The target is a two-component system response regulator from Bacteroidota.

Target sequence: MKKKLMAIDDEKSIRFILESTFKSDYDIISWDNGLDALNDLQSGNLPDLIICDIEMPQMDGFEFITQVRASGFFDDIPLIMLSGKEDSKDKVRCFETGADDYLLKPFNPKELKARISRRLKSRDMFLERFGN

Starting nanobody, numbered sequentially along the chain like the target: DVQLVESGGGLVHPGGSLRLSCAASGRTFGILVMGWFRQAPGKDREFVAAINVIDGTTYYADSVQGRFTISRDNDKNSVYLQMNSLKPEDTAVYYCAAFDPDLEPSGKSFFQYWGRGTQVTVSS

A model of the two together, with the target as the first chain:
Amino acid sequence: MKKKLMAIDDEKSIRFILESTFKSDYDIISWDNGLDALNDLQSGNLPDLIICDIEMPQMDGFEFITQVRASGFFDDIPLIMLSGKEDSKDKVRCFETGADDYLLKPFNPKELKARISRRLKSRDMFLERFGN
Amino acid sequence: DVQLVESGGGLVHPGGSLRLSCAASGRTFGILVMGWFRQAPGKDREFVAAINVIDGTTYYADSVQGRFTISRDNDKNSVYLQMNSLKPEDTAVYYCAAFDPDLEPSGKSFFQYWGRGTQVTVSS
Repeated sequence: MKKKLMAIDDEKSIRFILESTFKSDYDIISWDNGLDALNDLQSGNLPDLIICDIEMPQMDGFEFITQVRASGFFDDIPLIMLSGKEDSKDKVRCFETGADDYLLKPFNPKELKARISRRLKSRDMFLERFGN
Repeated sequence: DVQLVESGGGLVHPGGSLRLSCAASGRTFGILVMGWFRQAPGKDREFVAAINVIDGTTYYADSVQGRFTISRDNDKNSVYLQMNSLKPEDTAVYYCAAFDPDLEPSGKSFFQYWGRGTQVTVSS
């Protein structure tokens, strides 16, 4: 079965690029805001990895990460943040808030593929060695 | 390399229609998405529509949803933009663009290949 990706970005063109790039290798679902994405997580359909934009209206990426990491149910899902601009404070804040990785947009699609694969492989290896 | 050539631009009255064409040539086998952007005088270039050329999935900017239709002809390596119910606000240079997921982004855009543009003018 394909690994499942959740992508969150308020820009429709970015969601289309992500879906088009990843649908051959993954089951990808996208959301245009953090609140609907969080509601989906709370319904129990958990992705294997989350890709989340920082700059979103209402619930931004930092608020979203905070909610994900505060959950006892889905707090361990690997999470890659996307940013539209270089800002070292945002990068540090992403990691301090619990992101596993960070990329600037526009990113190299091959690089994002490699980072996703690495994060998923590392999680699988940990679970195999240390169990649940 | 990939080359993109747009055609079909012109002058039209409000409410009218135009059909833009974009023909891709060269090493096109890696292209996953083709689309249209536009730039009006004094404004930033903006996304209009895109199509996944493998599975035919389409996507539109809100400002053109329901009025514009993007389509493809894979035998001719071409995409088309049918523009209906044209408004003066649609006046712009329209650019064809193509995205290959195996290539690095070009500057500020995921799309690496761009045409020269074709002028669309909607005027009384």

All structures and effects on binding described here come from computation, and none has been tested by experiment.

The first step introduces Leu32→Trp + Pro105→Thr into the nanobody, and predicted binding is much weaker. In CDR1, the leucine rests on target Ser20, whereas the bulkier tryptophan lies against Thr21. In CDR3, the proline covers target Pro106, Phe107 and Asn108; threonine hydrogen-bonds to the Phe107 backbone and reaches Pro109, but leaves Pro106 and Asn108. Either mutation could be responsible, and the starting sequence remains the working design.

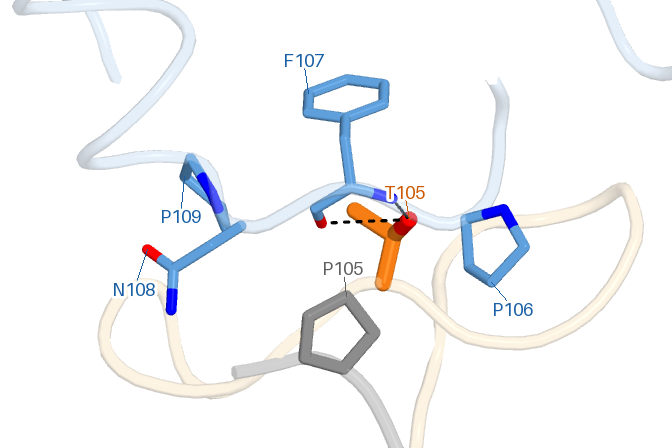
Pro105→Thr beside target Pro106, Phe107, Asn108 and Pro109, with the old side chain in gray, the new one in orange and target residues in blue. Each close-up shows one of several predicted models, with close polar atoms joined by dashes; the description keeps to bonds found in a majority of the models.

With Asp102→Ser + Glu104→Met + Pro105→Phe, all in CDR3, the modelled interface deteriorates. Met104 spreads over target Pro106, Phe107 and Asn108 but gives up the glutamate's hydrogen bond to Asn108. Phe105 reaches target Ile17, Phe107 and Pro109, while Ser102 makes no lasting contact. The nanobody's Phe99 and Phe110 lose target Pro109 and Pro106, respectively, so the new packing may come at the expense of the old. The set is dropped.

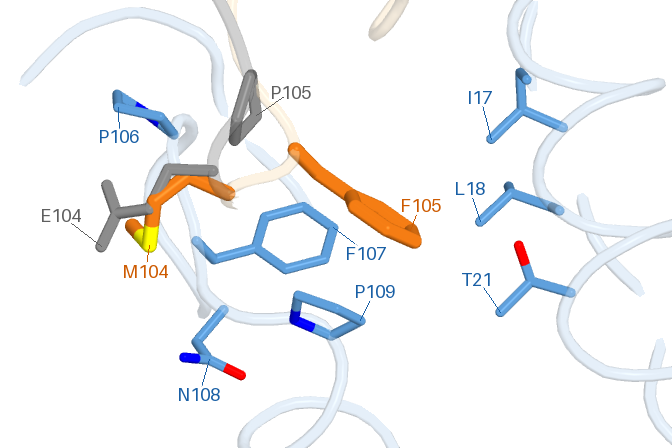
Pro105→Phe and Glu104→Met near target Ile17 and Pro106 to Pro109, with the old binder laid onto the new pose.

Asp55→Phe, in CDR2, is expected to reduce affinity sharply and is rejected. The aspartate forms a salt bridge with Lys23 on a target helix, and with phenylalanine the nanobody can no longer be placed reliably. A large, uncharged ring is probably a poor substitute for a carboxylate next to this lysine.

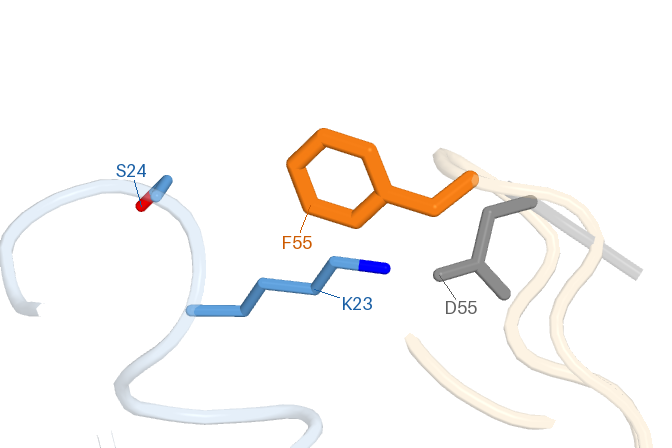
Asp55→Phe with target Lys23 and Ser24.

The pair Leu32→Tyr + Ser109→Lys is computed to be strongly unfavorable. Originally Leu32 meets target Ser20, and Ser109 in CDR3 only grazes target Pro106; the variant has no dependable binding geometry and is discarded. Both aromatic replacements at 32 accompany large losses, which suggests limited room, although neither is tested alone.

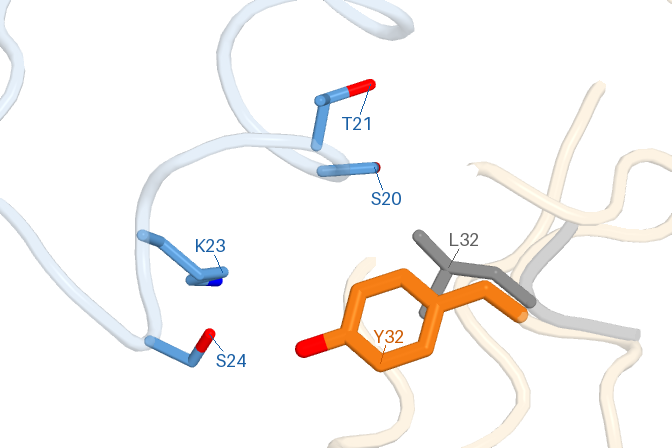
Leu32→Tyr with target Ser20, Thr21, Lys23 and Ser24.

A nanobody carrying Asp55→Trp + Phe111→Ile is predicted to bind far more weakly. It lacks both the carboxylate that pairs with target Lys23 and the CDR3 ring that lies on target Ile17, and its placement is uncertain. The earlier loss at 55 suggests that the tryptophan could be enough to explain this. The working design stays as it is.

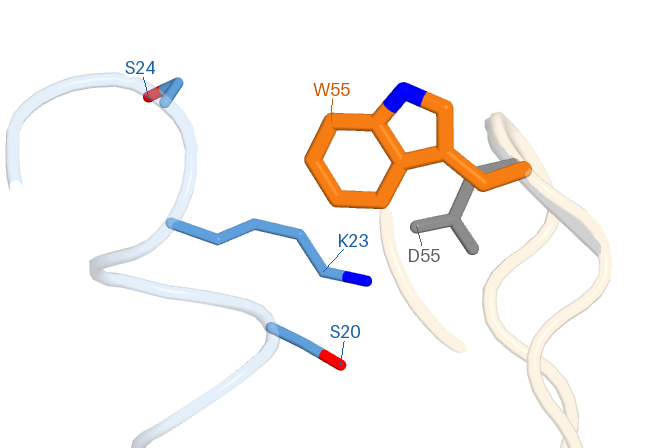
Asp55→Trp near target Ser20, Lys23 and Ser24, with the variant laid onto the earlier design's pose.

For Phe111→His alone, predicted binding is also much weaker. No trustworthy complex emerges, so the new contacts are unknown. Histidine keeps a ring but is smaller and more polar, and the inference is that target Ile17 needs a more hydrophobic partner. Phe111 is retained.

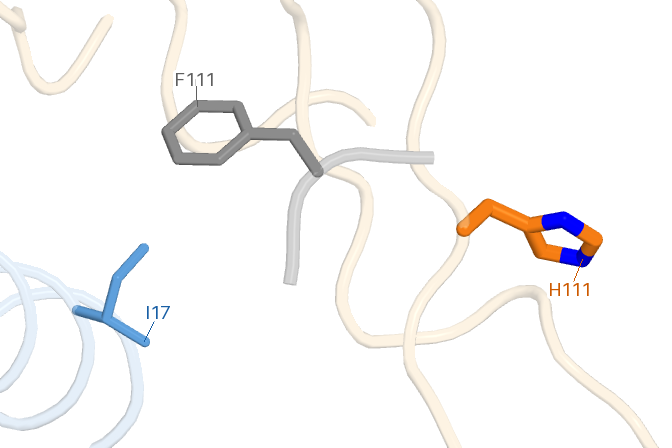
Phe111→His and target Ile17, with the variant laid onto the earlier design's pose.

Thr57→Ser + Lys108→Glu + Ser109→Asp is expected to reduce affinity. In CDR2, Ser57 hydrogen-bonds to target Lys23 but, lacking the threonine's methyl group, no longer packs against Phe16. The two new CDR3 acids find no stable partner, where their predecessors brushed target Pro106. Lost packing is a plausible cause, though the three effects cannot be separated, and none of the mutations is kept.

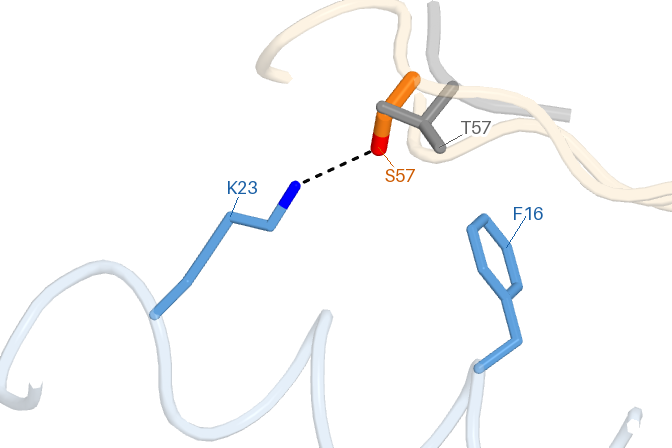
Thr57→Ser with target Phe16 and Lys23.

When Phe110→Trp is made in CDR3, the modelled interface deteriorates. Phenylalanine sits among target Ile14, Ile17, Pro106 and Phe107, where a helix and a loop form a hydrophobic patch. Tryptophan gains Pro109 but loses Ile14, suggesting that the larger ring fits this patch less well. The phenylalanine stays.

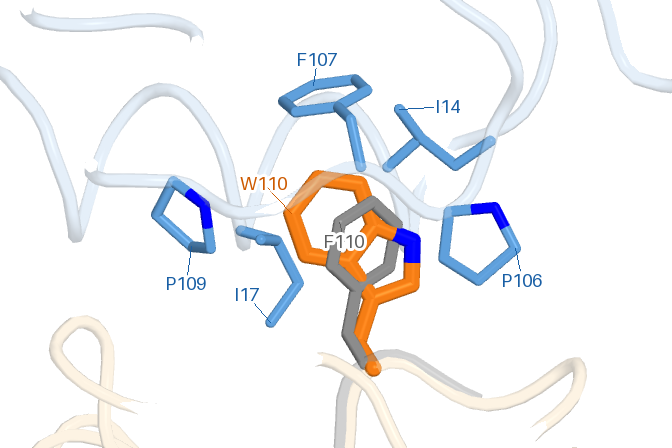
Phe110→Trp among target Ile14, Ile17, Pro106, Phe107 and Pro109.

The Leu103→Ser variant is predicted to bind more tightly and becomes the working design. This CDR3 leucine only skims target Asn108 and Pro109, and serine keeps just a faint contact with Pro109. The contacts do not explain the gain; perhaps the loop benefits from shedding a large hydrophobic group that has little to pack against.

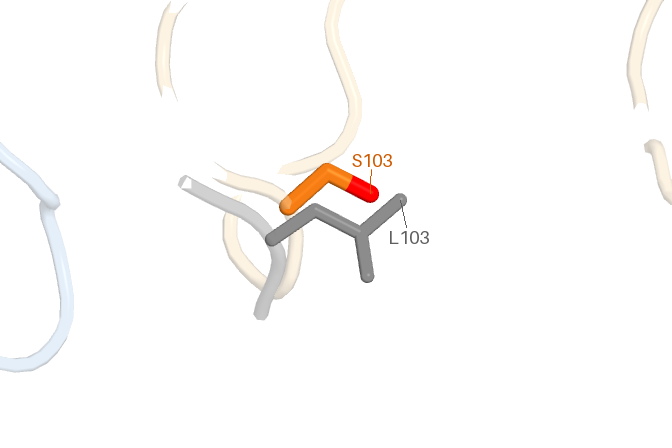
Leu103→Ser, with no target residue close enough to be drawn.

Thr57→Asp + Tyr59→Glu + Pro105→Gln is computed to be favorable, and all three are carried forward. Asp57 stays against target Phe16 and turns the threonine's hydrogen bond with Lys23, seen in the working design, into a salt bridge. Glu59 preserves the tyrosine's packing on target Lys12 and Phe16. Gln105 largely withdraws from the target loop, while the nanobody's Asp102 and Glu104 gain salt bridges to target Lys113 and Lys110. Better charge matching with these lysines is a reasonable explanation, but no single mutation can be credited.

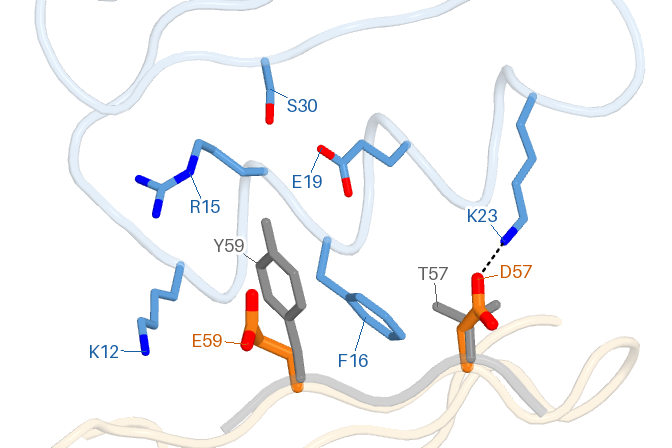
Tyr59→Glu and Thr57→Asp near target Lys12, Arg15, Phe16, Glu19 and Lys23.

Ile51→Val + Ser103→Asp + Ser109→Asp leaves predicted binding about the same. Position 51 in CDR2 is marginal to target Phe16 with either side chain, Asp103 stays at the fringe of target Asn108 and Pro109, and Asp109 gains only a light touch on target Pro106. Gln105 picks up packing on target Pro106 and Phe107, possibly offsetting the loss of the bridges to Lys110 and Lys113. The set is not adopted.

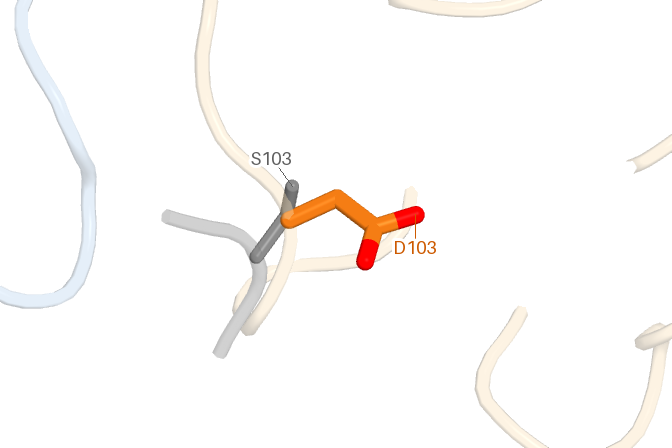
Ser103→Asp, with no target residue near enough to be shown.

With Phe110→Lys, the nanobody is predicted to bind more weakly, so the mutation is set aside. The lysine still reaches target Ile14 but abandons Ile17 and Phe107, and it brings a positive charge close to target Lys105. Reduced hydrophobic contact and charge repulsion probably both contribute.

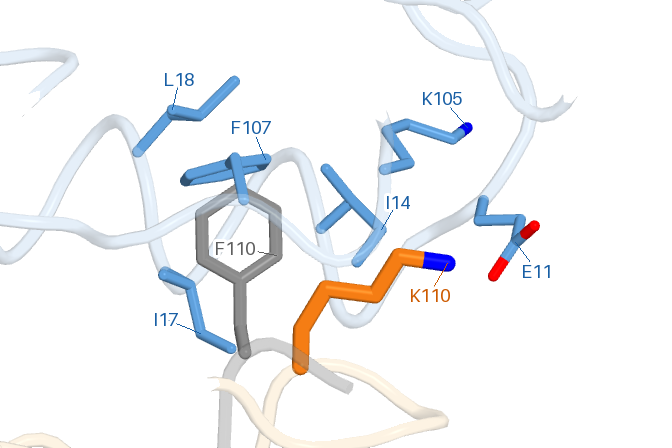
Phe110→Lys with target Ile14, Ile17, Lys105 and Phe107.

Ser109→Thr has no appreciable effect on expected affinity. The serine has no steady partner in the working design, and threonine merely grazes target Pro106, as befits a peripheral position. Serine is kept.

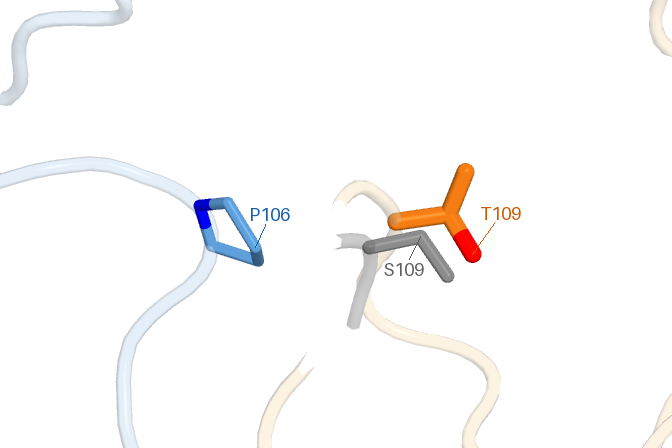
Ser109→Thr beside target Pro106.

After Asp102→Glu + Lys108→Ser + Phe111→Tyr, the modelled interface is essentially no better or worse, and the working design stands. Glu102 maintains the salt bridge to target Lys113, and Ser108 gives up only a glancing contact with target Pro106. Tyr111 covers target Ile17 as phenylalanine does, consistent with a preference for a six-membered aromatic ring there.

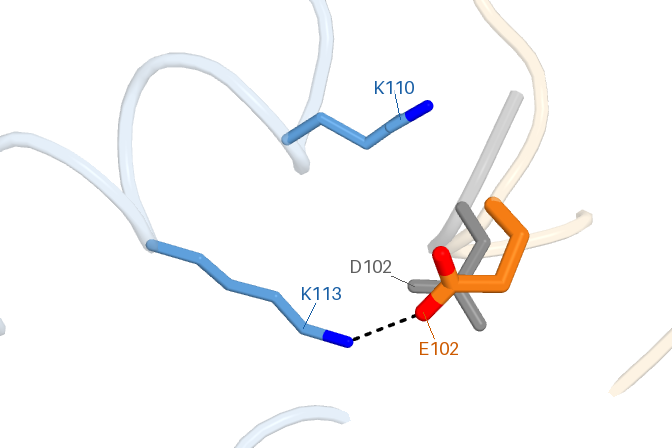
Asp102→Glu with target Lys110 and Lys113.

Asn52→Leu + Gln105→His is computed to be unfavorable and is not kept. In CDR2, Asn52 packs against target Phe16 and hydrogen-bonds to Ser20; leucine contacts Ser20 and Lys23 but makes neither original interaction. His105 settles on target Pro106, and the CDR3 bridges to target Lys110 and Lys113 disappear. Since those bridges also vanish in an earlier neutral step, suspicion falls on the loss of Asn52, though it is not isolated.

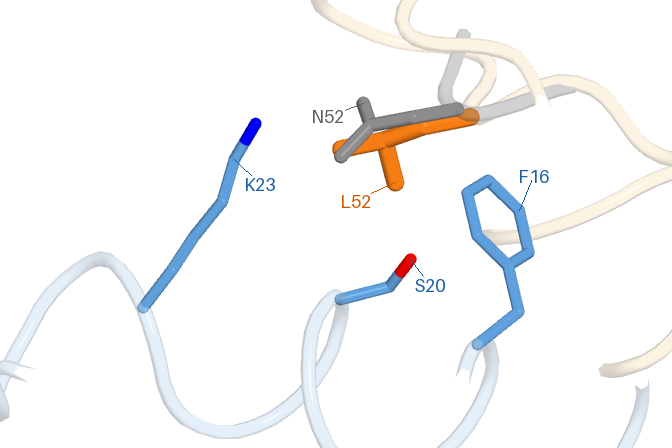
Asn52→Leu with target Phe16, Ser20 and Lys23.

Predicted binding holds roughly steady with Asp57→Glu + Glu104→Ser. Glu57 remains on target Phe16 but loses the bridge to Lys23, and Ser104 keeps a backbone hydrogen bond to target Asn108 but loses the bridge to Lys110. Neither ion pair appears essential, perhaps because exposed charges are already well solvated. The working design is unchanged.

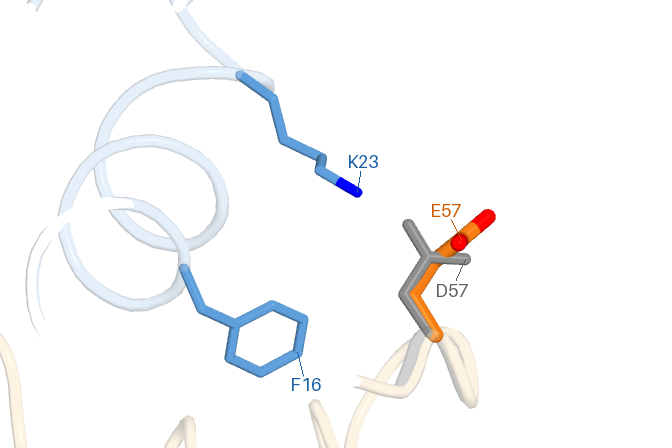
Asp57→Glu with target Phe16 and Lys23.

Ser103→Pro + Ser106→Ile is expected to enhance affinity, and both mutations are adopted. Two serines that hardly reach the target give way to nonpolar residues that pack against it: Pro103 on Asn108 and Pro109, and Ile106 on Pro106, Phe107 and Asn108. The nanobody's Phe110 also regains target Pro106. The added packing apparently outweighs the loss of the Asp102 and Glu104 bridges to target Lys113 and Lys110, and proline may also stiffen CDR3.

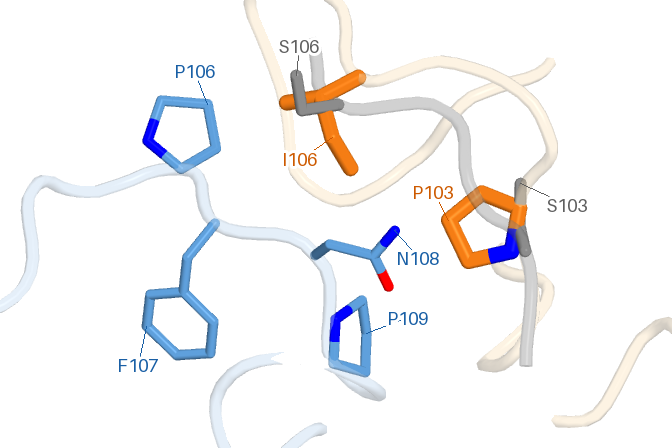
Ser106→Ile and Ser103→Pro against target Pro106, Phe107, Asn108 and Pro109.

The best design overall therefore carries Thr57→Asp + Tyr59→Glu + Leu103→Pro + Pro105→Gln + Ser106→Ile. It is predicted to bind much more tightly than the starting nanobody, and its interface is modelled with confidence.

Final sequence: DVQLVESGGGLVHPGGSLRLSCAASGRTFGILVMGWFRQAPGKDREFVAAINVIDGDTEYADSVQGRFTISRDNDKNSVYLQMNSLKPEDTAVYYCAAFDPDPEQIGKSFFQYWGRGTQVTVSS

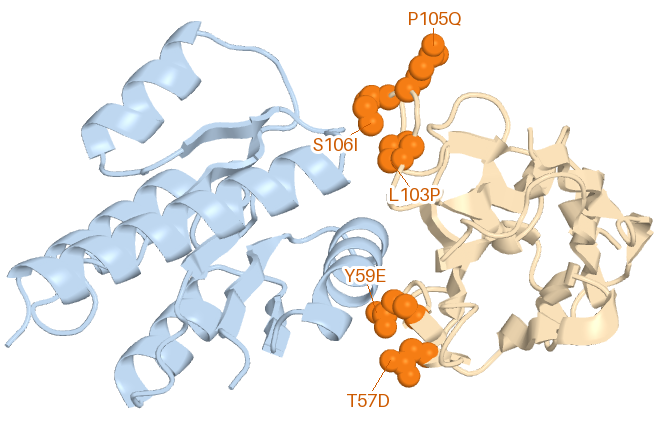
The whole final complex, with the target in pale blue, the binder in pale orange and the side chains that differ from the start as orange spheres.

For this target, the predictions favor a hydrophobic center bordered by acidic residues. Target Ile14, Ile17 and the stretch from Pro106 to Pro109 take nonpolar CDR3 side chains: Phe99, phenylalanine at 110, phenylalanine or tyrosine at 111, and Pro103 together with Ile106. Target Phe16 is covered by the nanobody's Val33, Ala50, Asn52, Asp57 and Glu59, while target Ser20 takes packing from Leu32 and a hydrogen bond from Asn52.

Around this center, the best design pairs Asp55 and Asp57 with target Lys23, Glu59 and Asp62 with target Lys12, and Asp102 with target Lys110. Asp55 looks especially worth preserving, whereas the bridges from 57, 102 and 104 seem more negotiable, and acids without a partner bring no evident benefit. The models argue against aromatic residues at binder position 55, tryptophan or lysine at 110 and histidine at 111, and, less certainly, against bulky rings at 32 or leucine at 52.